The surface covered by this antibody Fv is mostly β-sheet, bordered by loops and part of a helix. It belongs to an HPr family phosphocarrier protein from Pseudomonadota. All structures and outcomes described here are computed, and none has been measured experimentally.

Target sequence: MDTLKYLRTTSIVNRRGLHARAAAKLASLASGFKVCITVSANGVSAPANSIMSLMLLAAGPGDVIQFEGKGAEAERVIPLLVALVESGFEEDHEGVNRHGCEYH

Starting Fv: VH: QVQLQQSGDDLVKPGASVKLSCKASGYTFTDYNIDWIKQRPGQGLEWIGRINPYSGRTYYNEIFKGKATLTVDISSSTAYIQLSSLSSEDSAVYFCARRARPSGSLAYWGQGTSVTVSS VL: DIQMTQSPASLSASVGETVTITCRTSGDYYADLAWYQQKQGKSPQLLVYNAKKLADGVPSRFSGSGSVTQYTLKISSLQPEDFGNYYCQHQLLNRFTFGGGTKVEIK

Co-folded model of the target and the binder:
């Protein structure tokens, strides 16, 4: 049961964008939680736990990506998914790790 | 250090067009979108649109479709806005801005370019 | 389309007072909302993002709060440099929407 919807936006920061390996990391993280998270980019929406659907977003460098979910679990989980995106999906770490004051 | 340096102010005639520039430095230009914002004298902020320099994809506020055209020149790390069919309503300061990494909020702003449309 | 209503349009306050500015959205969700300060003749400066996180270098007397459709910027112990205009801003996907603004003037 839940009534409150949460949205958060971020941007793709790694050079390869939301490619198959990045999508697999995102889906794996999302699948670890009992909550439905919707990911949107480029006019398309996908479940966060579906690798194939995430790849269809075709999110590349600089593209805005949005997470949406309902309830206290979404409020807790969405920041973790945002952090994964902001780390460049643990690829091009140099840019992310050097910006310690970007977000809290 | 991120900087957005905008072109100098313009005085233009009604019916003409103008092209304003926003030169980016201190980061990889193709990694971040550029947003454009209009502010008429004594008025609030109005979002015009956004361009992704990597893909060239644009997103416009509906009220600026047909008025504003956003482009980039990747080789010079410069974003442009062209305003067409100018009227007195287009007299404003125009800002370019870039988001903070990685949030969507606009942390870096150019100094603004004033466009004055006069007969 | 998200509708944004910012209030009040203006307020007068003395140095040391606490003021609040409200932004209402037409959405039914906890929004990704930002607050900006703009001083006369200057570019806007980001104060708050994600509704309640302070941007770098912003004094702790600024705070953001809110839920779902109502968001508040609070300025505690108003300082002379805090007078100016304040704007809320909502983002949904690739679209920004600014509130109408609040002018904070010295009483």
């Amino acid at each position: 049961m839940d009534t409150l919807k949460y949205l958060r936006t971020t941007s793709i920061v790694n050079r390869r964008g939301l490619h198959a390996r990045a999508a697999a990391k995102l889906a794996s993280l999302a699948s670890g939680f009992k909550v439905c998270i919707t990911v949107s980019a480029n006019g398309v929406s996908a479940p966060a736990n579906s690798i194939m659907s995430l790849m269809l977003l075709a999110a590349g460098p600089g593209d805005v990506i949005q997470f949406e979910g309902k309830g206290a679990e979404a409020e807790r989980v969405i920041p973790l998914l945002v952090a994964l995106v902001e780390s460049g999906f643990e690829e091009d770490h140099e840019g992310v790790n050097r910006h310690g004051c970007e977000y809290h | 250090q991120v900087q957005l340096q905008q072109s100098g102010d313009d005085l233009v005639k009604p019916g003409a067009s103008v092209k304003l520039s926003c030169k980016a430095s201190g980061y990889t230009f193709t990694d971040y979108n550029i947003d454009w914002i209009k502010q008429r004298p004594g008025q609030g902020l109005e979002w015009i649109g956004r361009i992704n320099p990597y893909s060239g994809r644009t997103y416009y506020n509906e009220i600026f479709k047909g008025k504003a055209t956003l482009t980039v020149d990747i080789s010079s790390s410069t974003a442009y806005i062209q305003l067409s069919s100018l009227s007195s309503e287009d007299s404003a300061v125009y800002f370019c801005a870039r988001r903070a990494r990685p949030s969507g909020s606009l942390a870096y702003w150019g100094q603004g370019t004033s466009v004055t449309v006069s007969s | 389309d998200i509708q944004m209503t910012q209030s009040p349009a203006s307020l007068s306050a003395s140095v040391g007072e606490t003021v609040t500015i409200t932004c209402r959205t037409s959405g039914d969700y906890y929004a990704d909302l930002a607050w900006y300060q703009q001083k006369q003749g200057k570019s806007p400066q980001l104060l708050v993002y994600n509704a309640k996180k302070l941007a770098d270098g912003v004094p702790s007397r600024f705070s953001g709060s809110g839920s779902v459709t109502q968001y508040t910027l609070k300025i505690s112990s108003l300082q002379p440099e805090d007078f100016g205009n304040y704007y809320c801003q909502h983002q949904l996907l690739n679209r920004f929407t600014f509130g109408g603004g609040t002018k904070v003037e010295i009483k």

Binder residues are marked HC (heavy chain) or LC (light chain), and unmarked residues are the target's. Numbering runs sequentially along each chain and follows no antibody scheme.

At the start, CDR-L1 lies along the target strand from Lys5 to Thr9, and CDR-L3 covers Val64 and Gln66. CDR-H1 and CDR-H2 meet the stretch from Pro61 to Asp63, while CDR-H3 reaches Ser11, Val13 and the helical Glu86. Each variant is made from, and compared with, the best design so far, called the incumbent.

With HC D31R, computed binding goes up. The original CDR-H1 aspartate only grazes Ile12, Pro61 and Gly62. Arginine hydrogen-bonds to the Val13 backbone, lies against Arg15 and forms a salt bridge with Asp92. Its length and positive charge probably let it use an acidic partner that aspartate cannot. This variant becomes the incumbent.

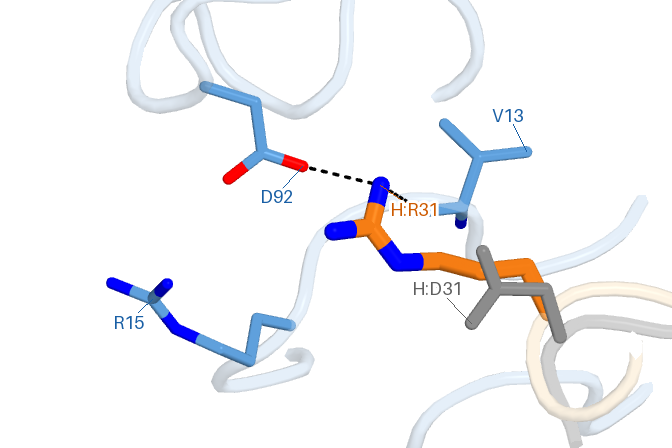
HC D31R is shown with target Val13, Arg15 and Asp92, with the old side chain in gray, the new one in orange and target residues in blue. Only one of the repeated predictions is pictured each time, with dashes for its possible hydrogen bonds; only those that persist from model to model count as bonds in the text.

LC N94G brings a predicted loss. Asparagine in CDR-L3 rests on Val64, whereas glycine hardly reaches Val64 or Thr9. The pose shifts, and HC Arg31 loses its bonds to Val13 and Asp92, suggesting that this small contact helps seat the whole Fv.

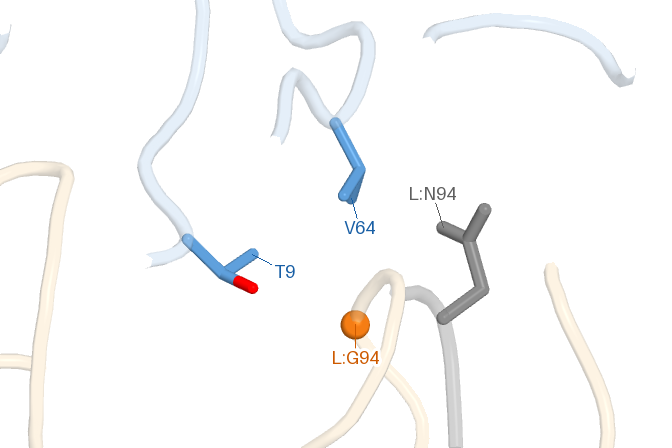
LC N94G is shown beside target Thr9 and Val64.

For LC Y29I, predicted affinity is much lower. The CDR-L1 tyrosine lies across Lys5 and Leu7, where a broad ring can cover their aliphatic carbons. Isoleucine may be unable to do the same, but the variant cannot be placed reliably on the target, so its contacts are unknown.

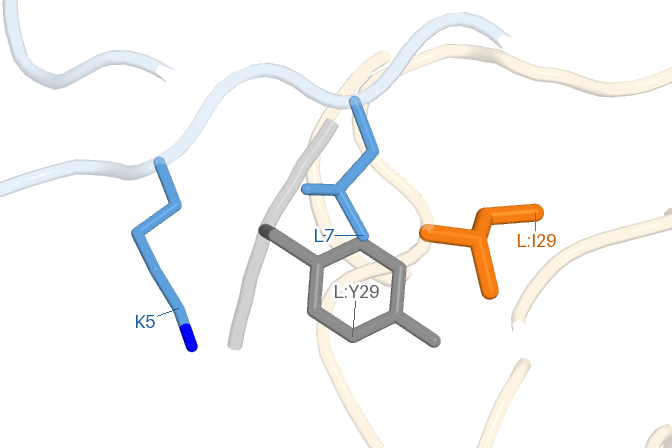
LC Y29I is laid onto the earlier design's pose, beside target Lys5 and Leu7.

HC R31K/A100L/R101L is computed to be unfavorable. HC Lys31 keeps the charge but not arginine's hold on Val13, Arg15 and Asp92. In CDR-H3, HC Leu101 gives up a hydrogen bond to the Glu86 backbone, and HC Leu100, like the alanine before it, finds no lasting partner. The pose also shifts, and the cost cannot be assigned to one mutation.

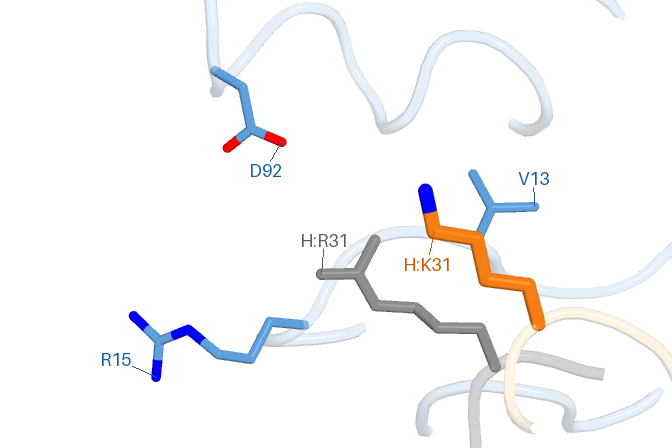
HC R31K is shown with target Val13, Arg15 and Asp92.

HC A100G yields a predicted gain and is carried forward. Neither alanine nor glycine touches the target consistently, so contacts do not explain the result. Glycine may allow CDR-H3 a more comfortable backbone conformation.

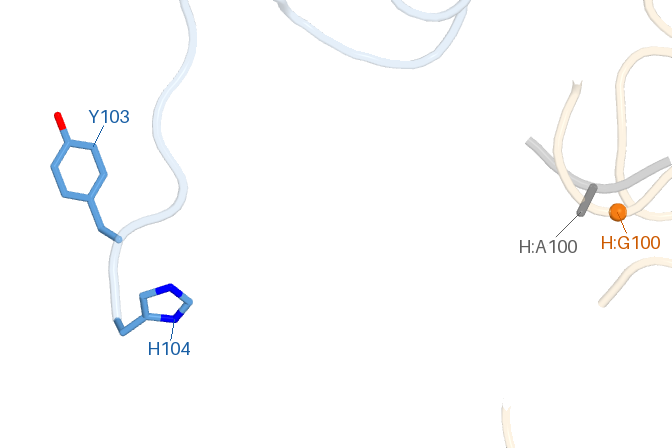
HC A100G is shown with target Tyr103 and His104.

LC Y30F leaves computed binding about the same and is not kept. Phenylalanine preserves the packing against Tyr6 and the backbone pairing with Lys5, dropping the Leu4 contact but pairing with Leu7 too. The hydroxyl seems dispensable, as might be expected where the main chain supplies the hydrogen bonds.

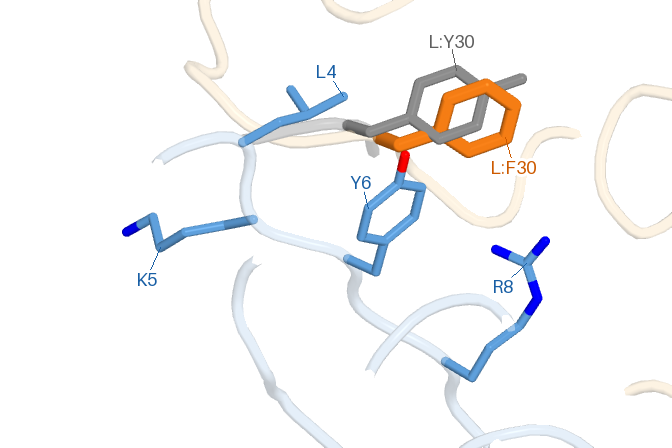
LC Y30F is shown alongside target Leu4, Lys5, Tyr6 and Arg8.

With HC R57Q/HC R99Y/LC Y29L, computed binding goes down sharply. HC Gln57 loses the hydrogen bond to Asn42, HC Tyr99 loses the one to the Thr9 backbone, and LC Leu29 no longer covers Lys5 and Leu7. The salt bridge from LC Asp28 to Lys5 also disappears. The earlier isoleucine result makes removal of LC Tyr29 a plausible contributor, though this variant does not isolate it.

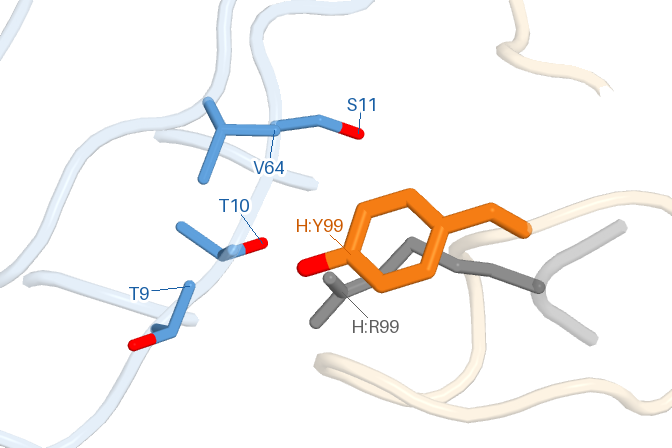
HC R99Y is shown with target Thr9, Thr10, Ser11 and Val64.

Predicted affinity is essentially unchanged by HC P102K. The CDR-H3 proline pairs its backbone with Ser11 and sits against Val13 and Glu86, while lysine only brushes Glu86. However, HC Arg99 gains hydrogen bonds to Thr10 and Ser11 and a salt bridge to Glu86, which may compensate. The incumbent keeps its proline.

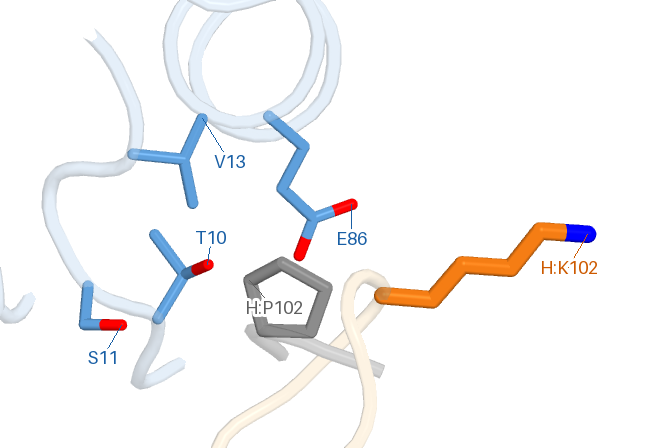
HC P102K is shown among target Thr10, Ser11, Val13 and Glu86.

HC R99L/LC D32N is computed to be roughly neutral and is set aside. Both original residues hydrogen-bond to the Thr9 backbone, and LC Asp32 also leans on Arg8. Their replacements make only glancing contact. HC Pro102 gains packing against Ser11, but the contacts do not fully explain why the lost bonds cost so little.

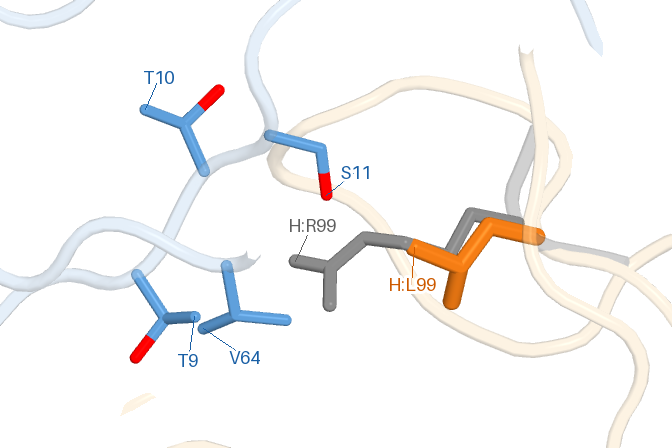
HC R99L is shown with target Thr9, Thr10, Ser11 and Val64.

HC R50V lowers predicted affinity. This CDR-H2 arginine only skims Val64, and valine makes no persistent contact. So small a change hardly accounts for the result. The long side chain may instead support neighboring binder loops.

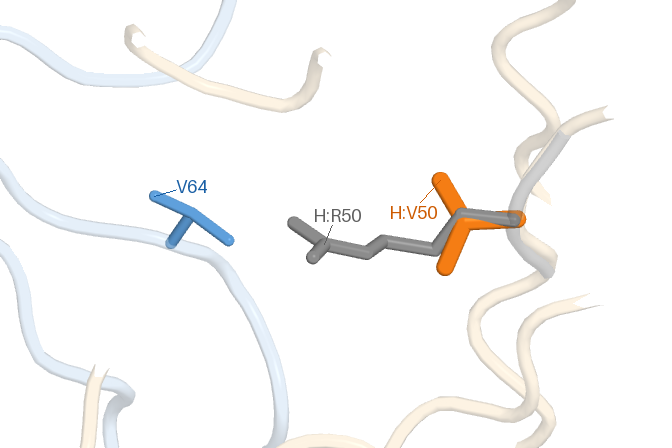
HC R50V is shown with target Val64.

HC R31I/LC N94F produces a predicted loss. HC Ile31 still touches Val13 but gives up the hydrogen bond there, the Arg15 packing and the Asp92 salt bridge. LC Phe94 rests on Val64, as asparagine does. The missing arginine interactions are the more visible explanation, although either mutation could contribute.

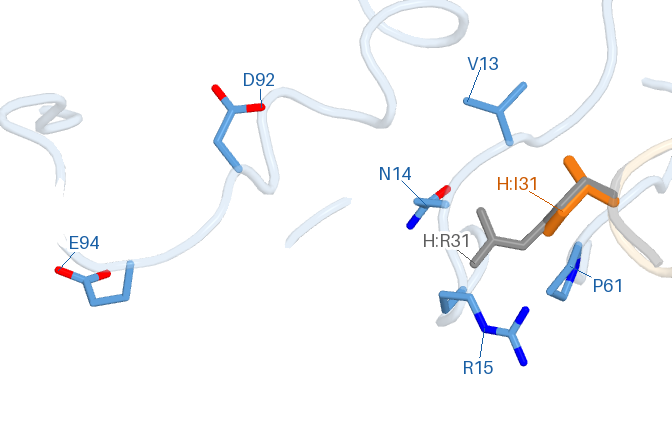
HC R31I is shown with target Val13, Asn14, Arg15, Pro61, Asp92 and Glu94.

Computed binding holds about level with HC Y54W. The CDR-H2 tyrosine lies on Pro61, and the larger tryptophan spreads onto Gly60 as well. More aromatic surface over this loop apparently adds little, and the incumbent stands.

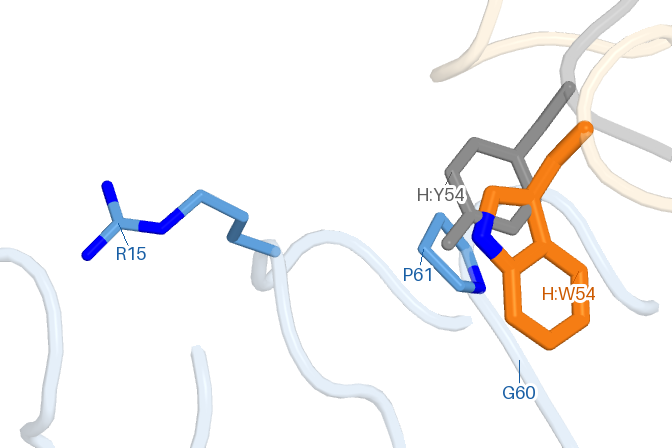
HC Y54W is shown beside target Arg15, Gly60 and Pro61.

For HC Y54R/LC Y30S, predicted affinity is higher. HC Arg54 covers Gly60 and Pro61, as tryptophan does, but adds a hydrogen bond to the Pro61 backbone and a salt bridge with Asp63. LC Ser30 lets go of Leu4, still touches Tyr6, and pairs its backbone with Leu7 as well as Lys5. Elsewhere, the bonds from HC Asn52 to Pro61 and from LC Asp28 to Lys5 are lost. The new charge pairing plausibly helps, but neither mutation is tested alone. Both enter the incumbent.

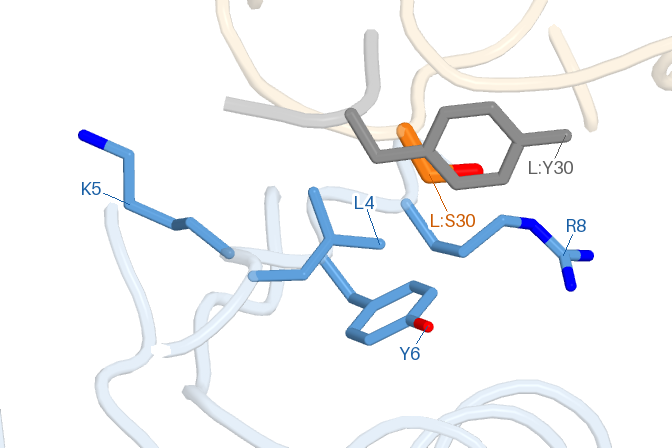
LC Y30S is shown alongside target Leu4, Lys5, Tyr6 and Arg8.

HC P102K, made on this new incumbent, is computed to be unfavorable. Lysine again exchanges proline's hydrogen bonding to Ser11 and its fit against Val13 and Glu86 for a faint touch on Glu86. This time HC Arg99 gains a bond to Thr10, loses one to Ser11 and picks up no salt bridge. Weaker compensation may be why the same mutation fares differently in this background.

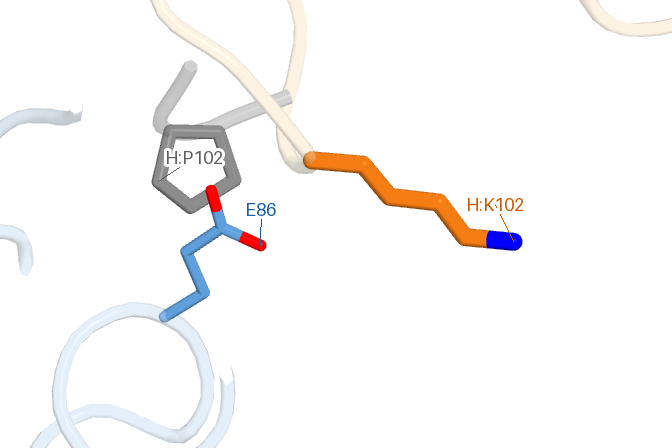
HC P102K is shown near target Glu86, with the old binder laid onto the new pose.

HC S103G causes a large predicted loss. The CDR-H3 serine sits just within reach of Thr9, Thr10 and Glu86, and glycine actually adds a backbone hydrogen bond to Glu86. Elsewhere, HC Arg101 gains a salt bridge to Glu86, while HC Arg99 loses its bond to Ser11 and HC Arg31 leaves Arg15. These mixed changes do not explain so steep a drop, and serine may matter for the loop's shape.

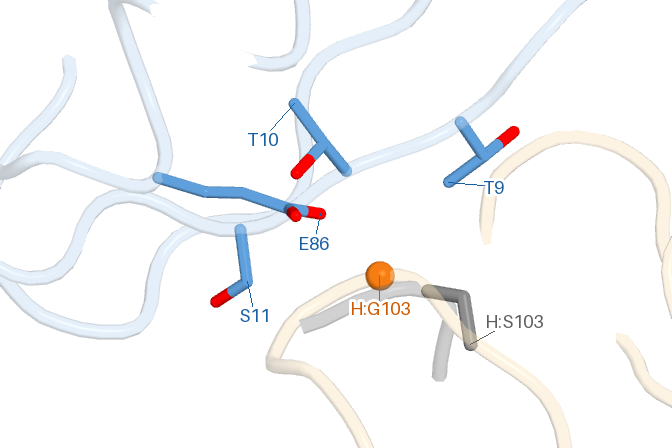
HC S103G is shown with target Thr9, Thr10, Ser11 and Glu86.

Computed binding goes down with HC R54E/LC L92I/LC L93F. HC Glu54 loses arginine's packing, hydrogen bond and salt bridge, and brings a negative charge to the region of Asp63. In CDR-L3, LC Ile92 settles more closely on Leu7, and LC Phe93 keeps leucine's contacts with Ser40 and Gln66. The charge reversal is a likely but unproven cause, even though HC Arg57 takes over the pairing with Asp63.

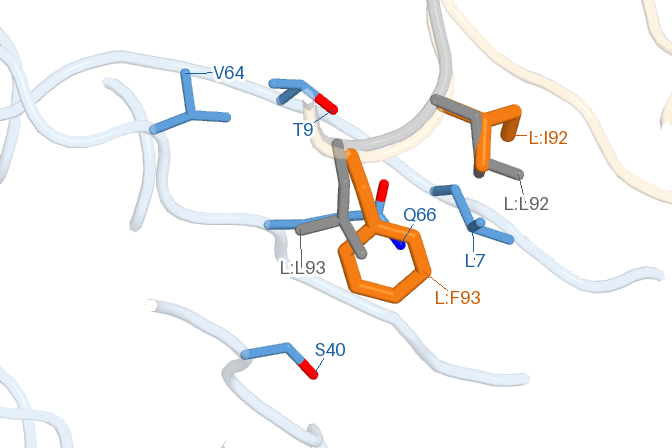
LC L92I/L93F is shown with target Leu7, Thr9, Ser40, Val64 and Gln66.

HC Y32W/HC N33S/LC Q91I is computed to be favorable and is kept. HC Trp32 edges up to Val13 and Gly62, where tyrosine has no regular contact. HC Ser33 preserves asparagine's hydrogen bond to the Gly62 backbone, and LC Ile91 stays as marginal to Thr9 as glutamine. HC Arg50 now presses on Val64 and HC Asn52 engages Pro61 and Gly62, while CDR-H3 loses some contact with Ser11. The benefit may come from reseating the loops, and no single mutation can be credited.

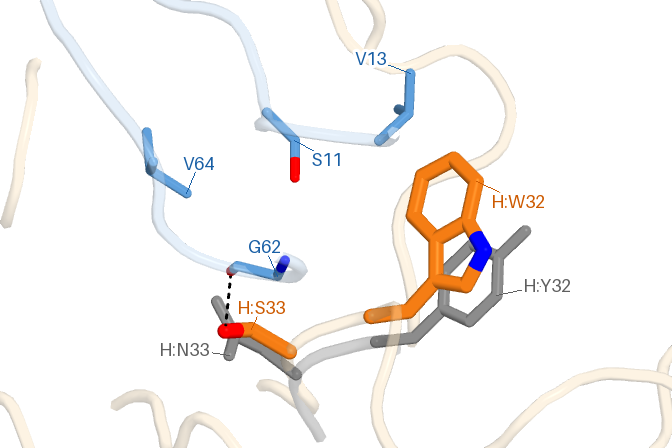
HC Y32W/N33S is shown with target Ser11, Val13, Gly62 and Val64.

That variant is the best overall, carrying HC D31R/Y32W/N33S/Y54R/A100G and LC Y30S/Q91I. Its predicted affinity is much higher than that of the starting Fv, and its interface is modelled with confidence.

Final Fv: VH: QVQLQQSGDDLVKPGASVKLSCKASGYTFTRWSIDWIKQRPGQGLEWIGRINPRSGRTYYNEIFKGKATLTVDISSSTAYIQLSSLSSEDSAVYFCARRGRPSGSLAYWGQGTSVTVSS VL: DIQMTQSPASLSASVGETVTITCRTSGDYSADLAWYQQKQGKSPQLLVYNAKKLADGVPSRFSGSGSVTQYTLKISSLQPEDFGNYYCQHILLNRFTFGGGTKVEIK

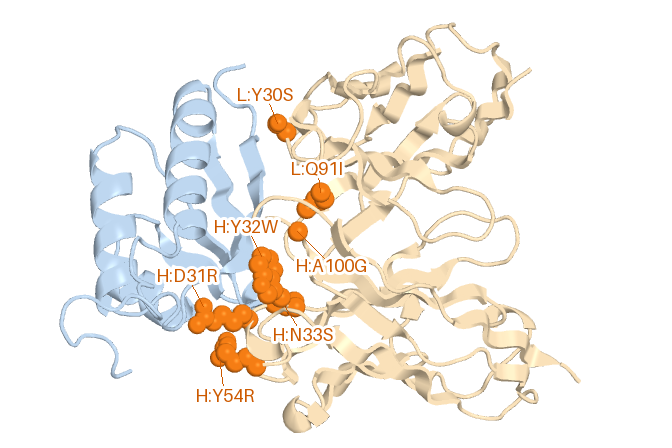
The whole final complex is shown with the target in pale blue, the binder in pale orange and the side chains that differ from the start as orange spheres.

Against this target, the predictions favor long, positive side chains that can both pack and hydrogen-bond near its aspartates: HC Arg31 toward Asp92, and HC Arg54 over Pro61 toward Asp63. Small polar residues at HC 33 and HC 52 bond to the backbone of Gly62 and Pro61. Along the first strand, the preferred arrangement is tyrosine at LC 29 over Lys5 and Leu7, with backbone pairing at LC 30, where the side chain seems freer to vary. In CDR-L3, LC Leu93 covers the sheet around Gln66. In CDR-H3, the predictions favor glycine at HC 100, proline at HC 102 against Ser11, Val13 and Glu86, and serine at HC 103.

They disfavor aliphatic replacements for LC Tyr29 and, on the evidence of combined mutations, lysine or isoleucine at HC 31 and an acid at HC 54. They also argue against trimming HC Arg50, HC Ser103 or LC Asn94, whose modest contacts understate their contribution to computed binding.